Substitutions in an antibody Fv against a YlxR domain-containing protein

Target, a YlxR domain-containing protein: MRTCVGCRVRAADSELLRVVLVGGDVVPDPRRRMPGRGAWLHPDERCLAKAEKRRAFPRALRAGGAVGVDALRAVLAGGADTGGGIGAGSSRAVEGNRKQVDPS

Starting Fv: VH: QVQLVQSGAEVKKPGASVKVSCKGSGYTFTYSFMHWVRQAPGQRLEWIGEILVFNGDARYNQKFKGRVTLTVDISASTAYMELSSLRSEDTAVYYCARADLFEPIMDIWGQGTLVTVSS VL: DVVMTQSPLSLPVTPGEPASISCRSSQSLVNKDGITFLNWYLQKPGQSPQLLIYGASKRASGVPDRFSGSGSGTDFTLKISRVEAEDVGVYYCMQELQLPYTFGQGTKVEIK

Structure prediction before any mutation:
Amino acid sequence: MRTCVGCRVRAADSELLRVVLVGGDVVPDPRRRMPGRGAWLHPDERCLAKAEKRRAFPRALRAGGAVGVDALRAVLAGGADTGGGIGAGSSRAVEGNRKQVDPS
Amino acid sequence: QVQLVQSGAEVKKPGASVKVSCKGSGYTFTYSFMHWVRQAPGQRLEWIGEILVFNGDARYNQKFKGRVTLTVDISASTAYMELSSLRSEDTAVYYCARADLFEPIMDIWGQGTLVTVSS
Amino acid sequence: DVVMTQSPLSLPVTPGEPASISCRSSQSLVNKDGITFLNWYLQKPGQSPQLLIYGASKRASGVPDRFSGSGSGTDFTLKISRVEAEDVGVYYCMQELQLPYTFGQGTKVEIK
């Protein structure tokens, strides 16, 4: 059991997506492999929005300041539309044209 | 279809540098890792490093740190590996391999780029 | 570095017969959540590596069910239930738990 940093509800590990900080950006870790401190989130945009509103990621990930979530948001948004959910082992979510800011 | 196409074979002298390119297509290049792996003749595969395309954050096998630089050009959907101070022992086929953020496993590999270092 | 050791290094086979390849790691490949980070790749002659198995036992997309992986901790096995001529090549195990990611020496499977 782990707690979603968005909605603060305890859930089974299989229901939650681990996320980690990579170079100042919050990145999904669906295989739970990546080093560093992790946080846990229901893989949907609602819980992402709650986590952003609560400023949960900097605290949960021990970041020194604000963190980027654009990559995580893109992954969660694409998973809703293209034939698979987000979770460990889900299909790719983002292909083609999406209205996200494309970082360089 | 997901595809990685690498630049062509290179012949270099000891002490030179080489920059190998890897162009991705058929998937969202931005939300992925690009890995680099090499294979010297008759030898096992050797992991060089990885880069998160989205923000350019790279991690390296310490064996190569100081000589290897991984970069990306998102607008060209292309990743690069530059290896400097080449030695004869760096003669190998260099592969790129992608791992998307949904299932970060090296599942699609480029065709390989032979780099030959000889005097 | 995590050392990956394969046996045998050479495996001549007859088509239709089973084959088994062993891989041992110098330390456990299971993380604190019980997830195993051991993959198997096949490199056919003249080709780049292709993913066969990840997570010790999960087949990659498009991989025939004659390939199976098993094991946990430090000891892992790849089995081919009935070898076909197209299965020749060098098989590598790989760990992706700890940087740097490392590969075994390879097991060359060839028709005898």

The starting site has two main parts. The heavy chain covers a largely nonpolar patch formed by target strand residues Val22 and Pro28 and helix residues Ala71, Ala74 and Val75. The light chain, with CDR-H3, meets a basic target loop comprising Arg31, Arg32 and Arg33.

Binder residues carry the prefix H: (heavy) or L: (light), and target residues carry none. Numbering is sequential along each chain. All structures and binding outcomes are computed, and none has been measured. Each candidate is made from, and compared with, the best design so far, called the template.

(1) H:Y31W enlarges a CDR-H1 tyrosine that rests on Ala71 and Ala74. In silico, the substitution should leave affinity about the same, and the template is retained. The tryptophan keeps both alanines and reaches Asp70, but the pose shifts and H:Phe54 loses Ala71, so gains and losses may cancel.

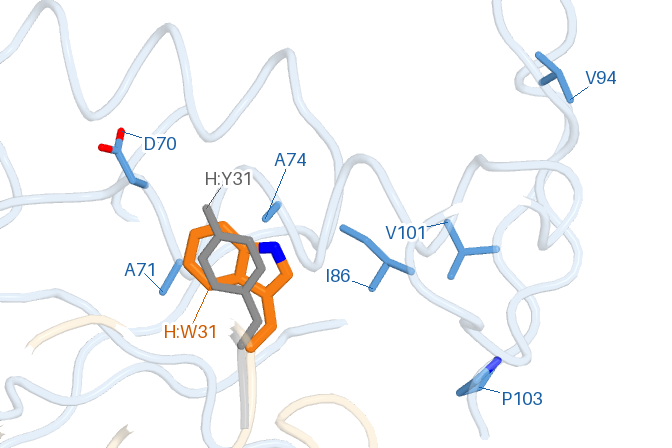
H:Y31W near Asp70, Ala71 and Ala74, with the old side chain gray, the new one orange and target residues blue. Throughout, dashed lines are the polar contacts of just the one model drawn; the discussion ignores those that don't recur across predictions.

(2) L:F37Y adds a hydroxyl to a CDR-L1 ring lying against Arg31 and Arg33. Under this substitution, the interface is predicted to become far weaker, and phenylalanine stays. No reliable pose emerges. One interpretation is that the space beside the arginines cannot accommodate an extra polar group.

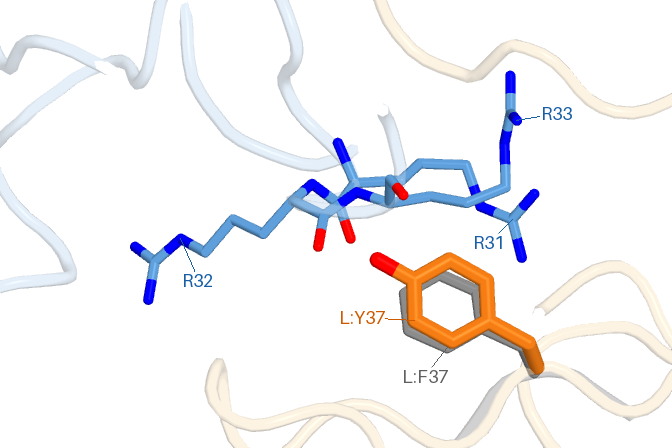
L:F37Y laid onto the template's pose, with Arg31, Arg32 and Arg33.

(3) H:Y27W replaces a CDR-H1 tyrosine that has no consistent target contact. When it is made, predicted binding stays roughly level, and the template stands. The tryptophan also fails to engage the target, which probably explains the indifference despite a shift in pose.

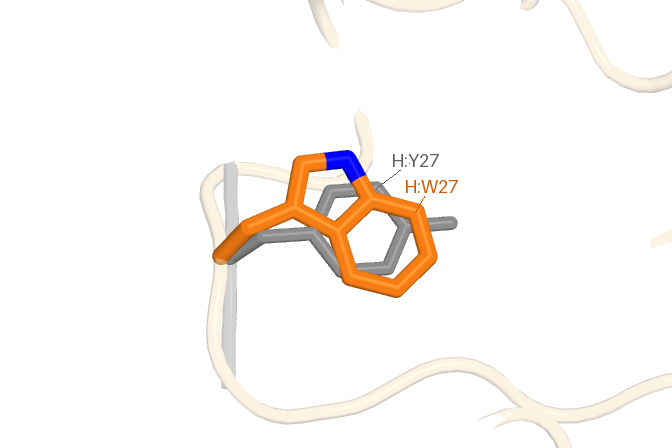
H:Y27W, with the template laid onto the new pose and no target residue near enough to draw.

(4) L:E96D shortens a CDR-L3 acid that forms a salt bridge with Arg31. The modelled variant looks like a better binder and becomes the template. Aspartate keeps the bridge and adds a backbone hydrogen bond to Arg33, while a shift in pose brings H:Val2, H:Tyr27 and H:Thr28 against Gly83, Thr82 and Ala80, respectively. The shorter side chain may draw the basic loop closer.

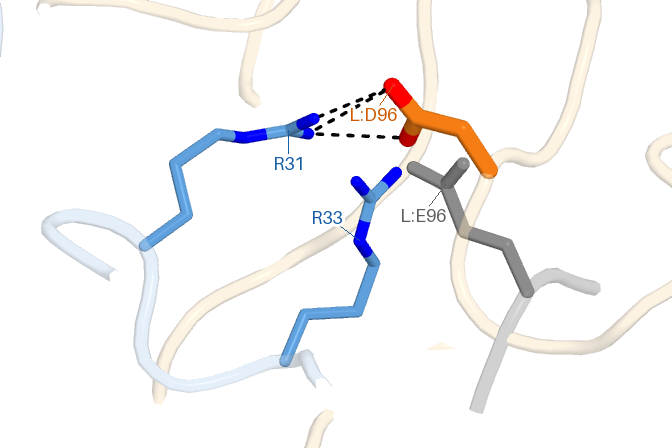
L:E96D with Arg31 and Arg33.

(5) L:L97E puts an acid in place of a CDR-L3 leucine that only grazes Arg33. It is predicted to be detrimental to binding and is not kept. Glutamate remains at the margin of Arg33 and forms no salt bridge. The pose shifts and some peripheral heavy-chain contacts go, but the local contacts do not explain the result.

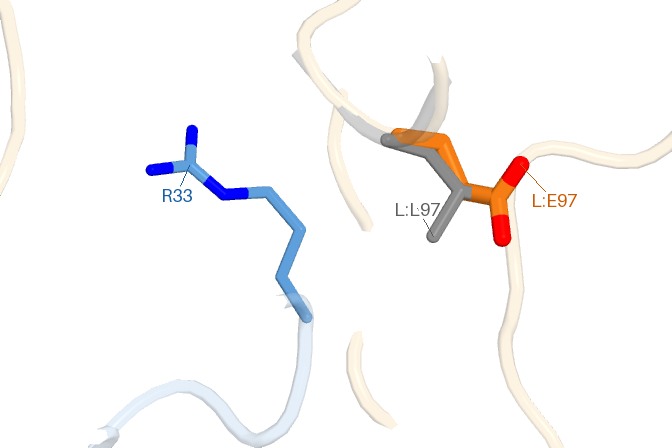
L:L97E beside Arg33, with the template laid onto the new pose.

(6) H:F54N removes a CDR-H2 ring that sits against Asp25, Asp70 and Ala71. Relative to the template, this candidate is expected to bind far worse, and it is dropped. Its pose is uncertain. A small amide probably cannot replace the broad surface with which phenylalanine spans the target's strand and helix.

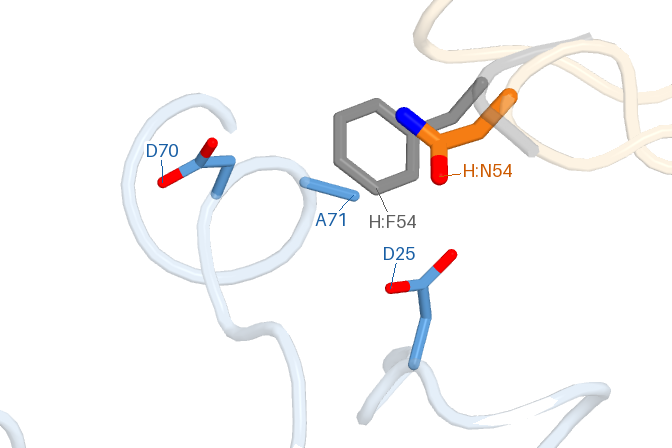
H:F54N with Asp25, Asp70 and Ala71.

(7) H:L52W enlarges the CDR-H2 leucine that contacts Val22. In silico, the substitution should lower affinity sharply, so leucine is retained. The complex has no well-defined arrangement, plausibly because the indole is too bulky to fit against the strand.

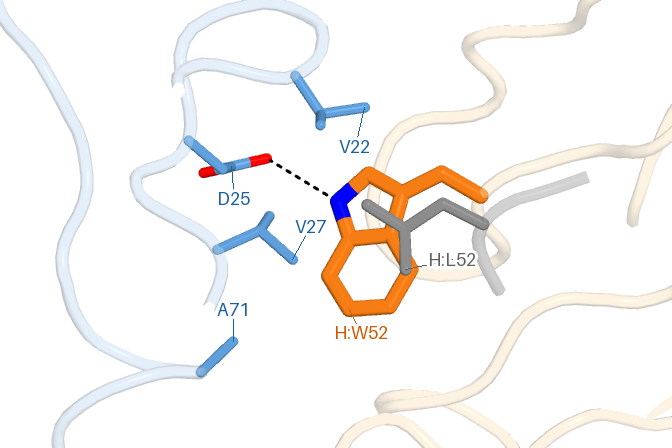
H:L52W with Val22, Asp25, Val27 and Ala71.

(8) L:Y101E replaces a CDR-L3 tyrosine that hydrogen-bonds to Arg33. Under this substitution, the computed interface becomes weaker, and the template is unchanged. Glutamate does form a salt bridge with Arg33, but the charge pair may not repay the cost of desolvating the acid and giving up the tyrosine's fit.

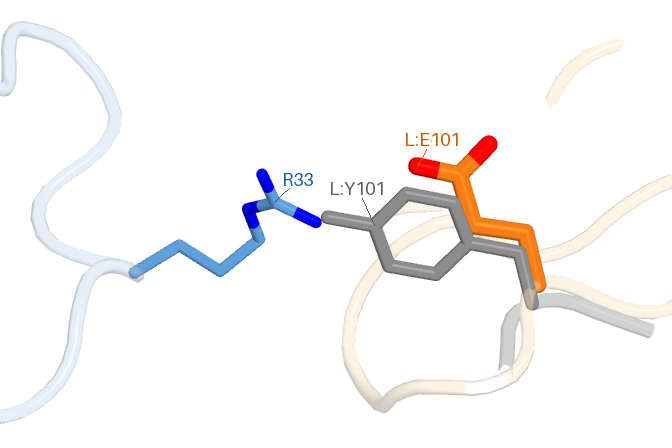
L:Y101E with Arg33.

(9) H:I105E and L:I35T replace two isoleucines, the first in CDR-H3 against Arg31 and Ile86, the second in CDR-L1 against Arg31 and Arg32. When both are made, predicted binding goes down, and neither is kept. H:Glu105 forms a salt bridge with Arg31, L:Thr35 scarcely reaches that arginine, and the pose shifts. Lost nonpolar packing may outweigh the new bridge, although the two effects cannot be separated.

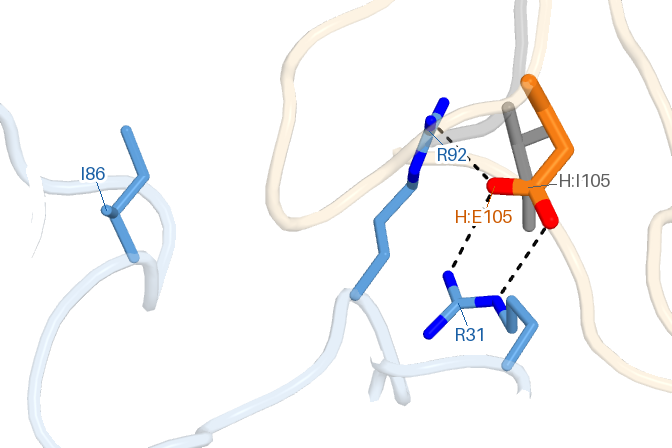
H:I105E with Arg31, Ile86 and Arg92.

(10) L:Y101W puts a larger aromatic in place of the tyrosine hydrogen-bonded to Arg33. The modelled variant looks like a worse binder and is set aside. Tryptophan lies against Arg33 without the hydrogen bond, and H:Phe54 loses Ala71 as the pose moves. With candidate 8, this suggests that the position needs both the ring and its hydroxyl.

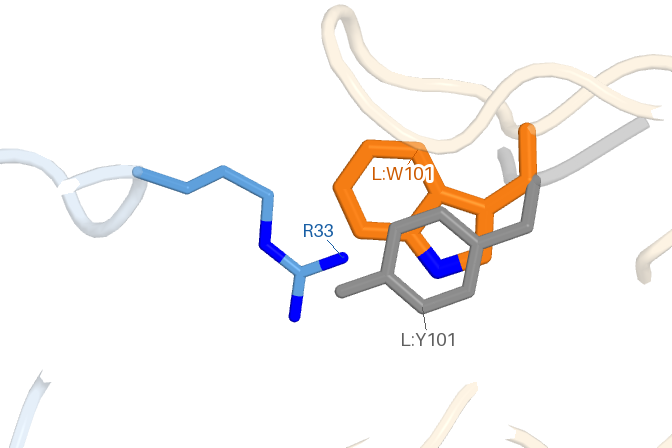
L:Y101W with Arg33.

(11) L:L97F places an aromatic ring where leucine lightly brushes Arg33. It is expected to be detrimental to binding, and leucine stays. Phenylalanine engages Arg33 no better, and L:Ile35 loses Arg32 in the shifted pose. Since glutamate also fares worse, leucine may matter indirectly, by shaping the light-chain loops.

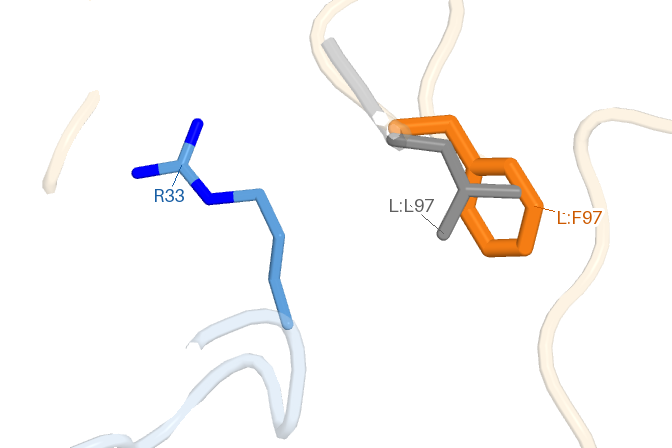
L:L97F with Arg33.

(12) H:F33W enlarges a CDR-H1 ring that only just reaches Met34. Relative to the template, this candidate is predicted to bind better, and it is carried forward. Tryptophan now packs against Met34, although H:Leu101 loses Pro28. The larger ring probably fills space that phenylalanine leaves open.

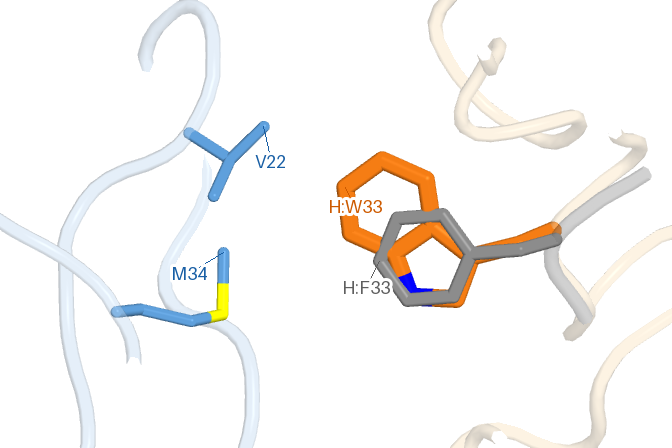
H:F33W with Val22 and Met34.

(13) H:T28S removes a methyl group from a CDR-H1 threonine that touches Ala80 and Asp81 and hydrogen-bonds to the Asp81 backbone. In silico, it should not appreciably alter affinity, and the template stands. Serine has no persistent target contact, and H:Val2, H:Tyr27 and H:Tyr31 also release that target loop. These peripheral contacts therefore appear to contribute little.

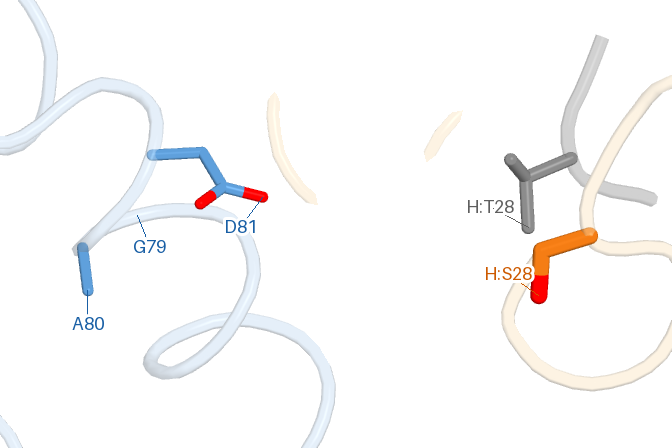
H:T28S with Gly79, Ala80 and Asp81.

(14) H:Y31N and H:E103H change the tyrosine on Ala71, Ala74 and Ala80 and a CDR-H3 glutamate on Ile86. Under the pair, the interface is predicted to become stronger, and both enter the template. H:Asn31 contacts Val75, while H:His103 lies against Gly96 and hydrogen-bonds to its backbone. H:Leu52, H:Leu101 and H:Pro104 gain Val27, Pro28 and Pro30, respectively. Closer seating on the nonpolar patch may explain the gain, which cannot be assigned to either substitution alone.

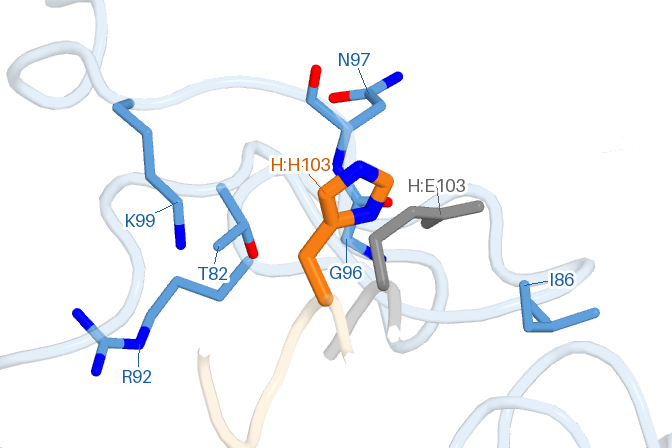
H:E103H with Thr82, Ile86, Arg92 and Gly96.

(15) H:F102L trims a CDR-H3 residue that contacts Leu17, Pro28, Val75 and Leu76. When it is made, predicted binding goes up, and the candidate becomes the template. Leucine keeps Pro28 and Val75 and trades the others for Gly79 and Ala80. H:Arg98 and H:Asp100 gain hydrogen bonds to the Asp81 backbone, while H:His103 loses its bond to Gly96. The smaller side chain may let CDR-H3 settle against the loop following the helix.

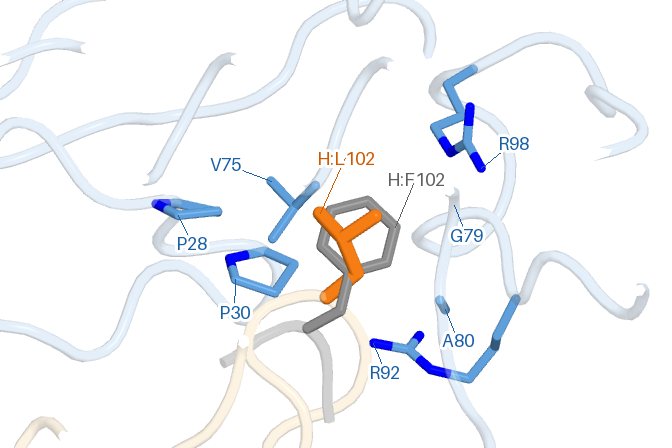
H:F102L with Pro28, Val75, Gly79 and Ala80.

(16) L:N39D introduces a charge at a CDR-L1 asparagine on the fringe of Arg31. The modelled variant looks like neither a better nor a worse binder and is not adopted. Aspartate makes no lasting target contact. Elsewhere, L:Asp96 gains a salt bridge with Arg33 and H:Ile108 loses Gly83, apparently with little net effect.

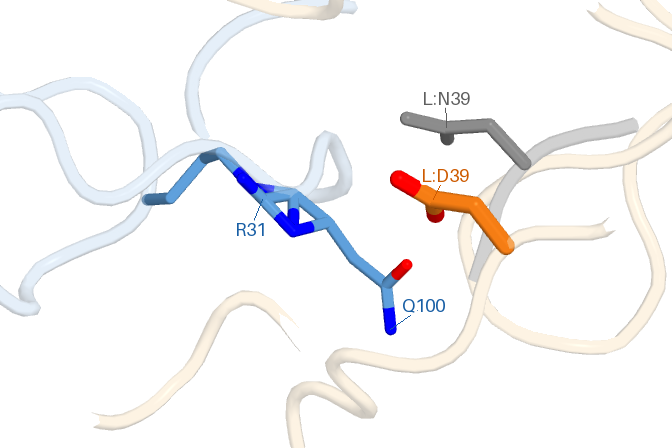
L:N39D with Arg31 and Gln100.

(17) L:T36E replaces a CDR-L1 threonine that has only glancing contact with Arg31. It is predicted to be about neutral for binding, and threonine stays. Glutamate seems too peripheral to pair with Arg31, and a bridge from L:Asp96 to Arg33 again appears without evident benefit.

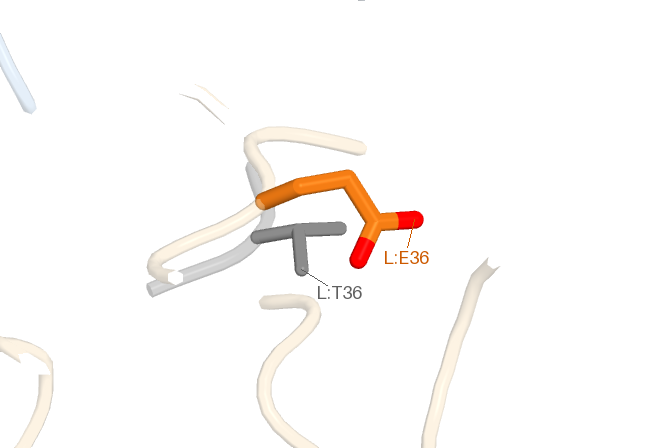
L:T36E, with no target residue near enough to draw.

(18) H:D57K and H:H103I alter a CDR-H2 aspartate that touches Val22 and Gly23, hydrogen-bonding to the latter's backbone, and the histidine now resting on Thr82. Relative to the template, this candidate is expected to bind about the same, and neither substitution is kept. H:Lys57 retains the packing without the hydrogen bond, and H:Ile103 meets Ala80, Ile86 and Ala93. The two may each be neutral or may offset one another.

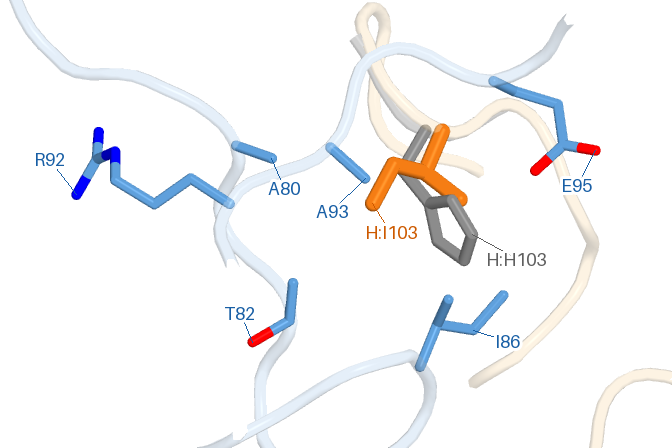
H:H103I with Ala80, Thr82, Ile86 and Ala93.

The best design overall is candidate 15, which carries L:E96D, H:F33W, H:Y31N, H:E103H and H:F102L. It is predicted to bind far better than the starting Fv, and its interface is modelled with confidence.

Final Fv: VH: QVQLVQSGAEVKKPGASVKVSCKGSGYTFTNSWMHWVRQAPGQRLEWIGEILVFNGDARYNQKFKGRVTLTVDISASTAYMELSSLRSEDTAVYYCARADLLHPIMDIWGQGTLVTVSS VL: DVVMTQSPLSLPVTPGEPASISCRSSQSLVNKDGITFLNWYLQKPGQSPQLLIYGASKRASGVPDRFSGSGSGTDFTLKISRVEAEDVGVYYCMQDLQLPYTFGQGTKVEIK

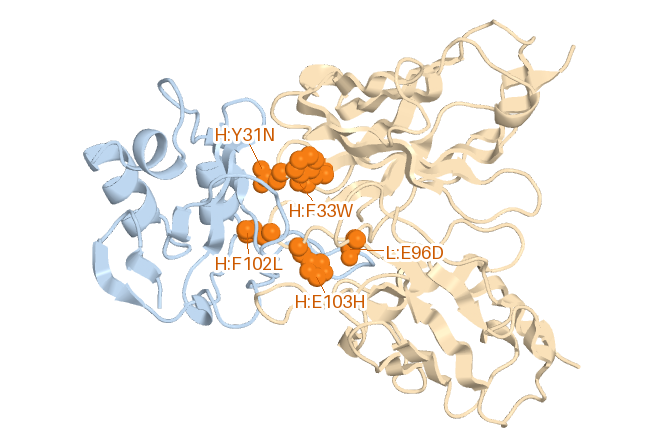
The final complex, with the target pale blue, the binder pale orange and side chains that differ from the start as orange spheres.

On the nonpolar patch, the predictions favor side chains of closely matched size: tryptophan at H:33 against Val22 and Met34, leucine at H:52 on the strand, phenylalanine at H:54 between strand and helix, and leucine at H:102 against Pro28 and Val75. Asparagine at H:31 and histidine at H:103 are favored as a pair. At the arginine loop, the predictions favor a short acid at L:96, phenylalanine at L:37, a hydrogen-bonding tyrosine at L:101 and, tested only together, isoleucines at H:105 and L:35.

The changes most strongly disfavored are a hydroxyl on L:Phe37, a bulky ring at H:52 and loss of the ring at H:54. L:Leu97 is also best left alone, despite its slight contact. Although the target loop is basic, no candidate that adds an acid near it improves predicted binding, so existing packing and hydrogen bonds should not be traded for a salt bridge.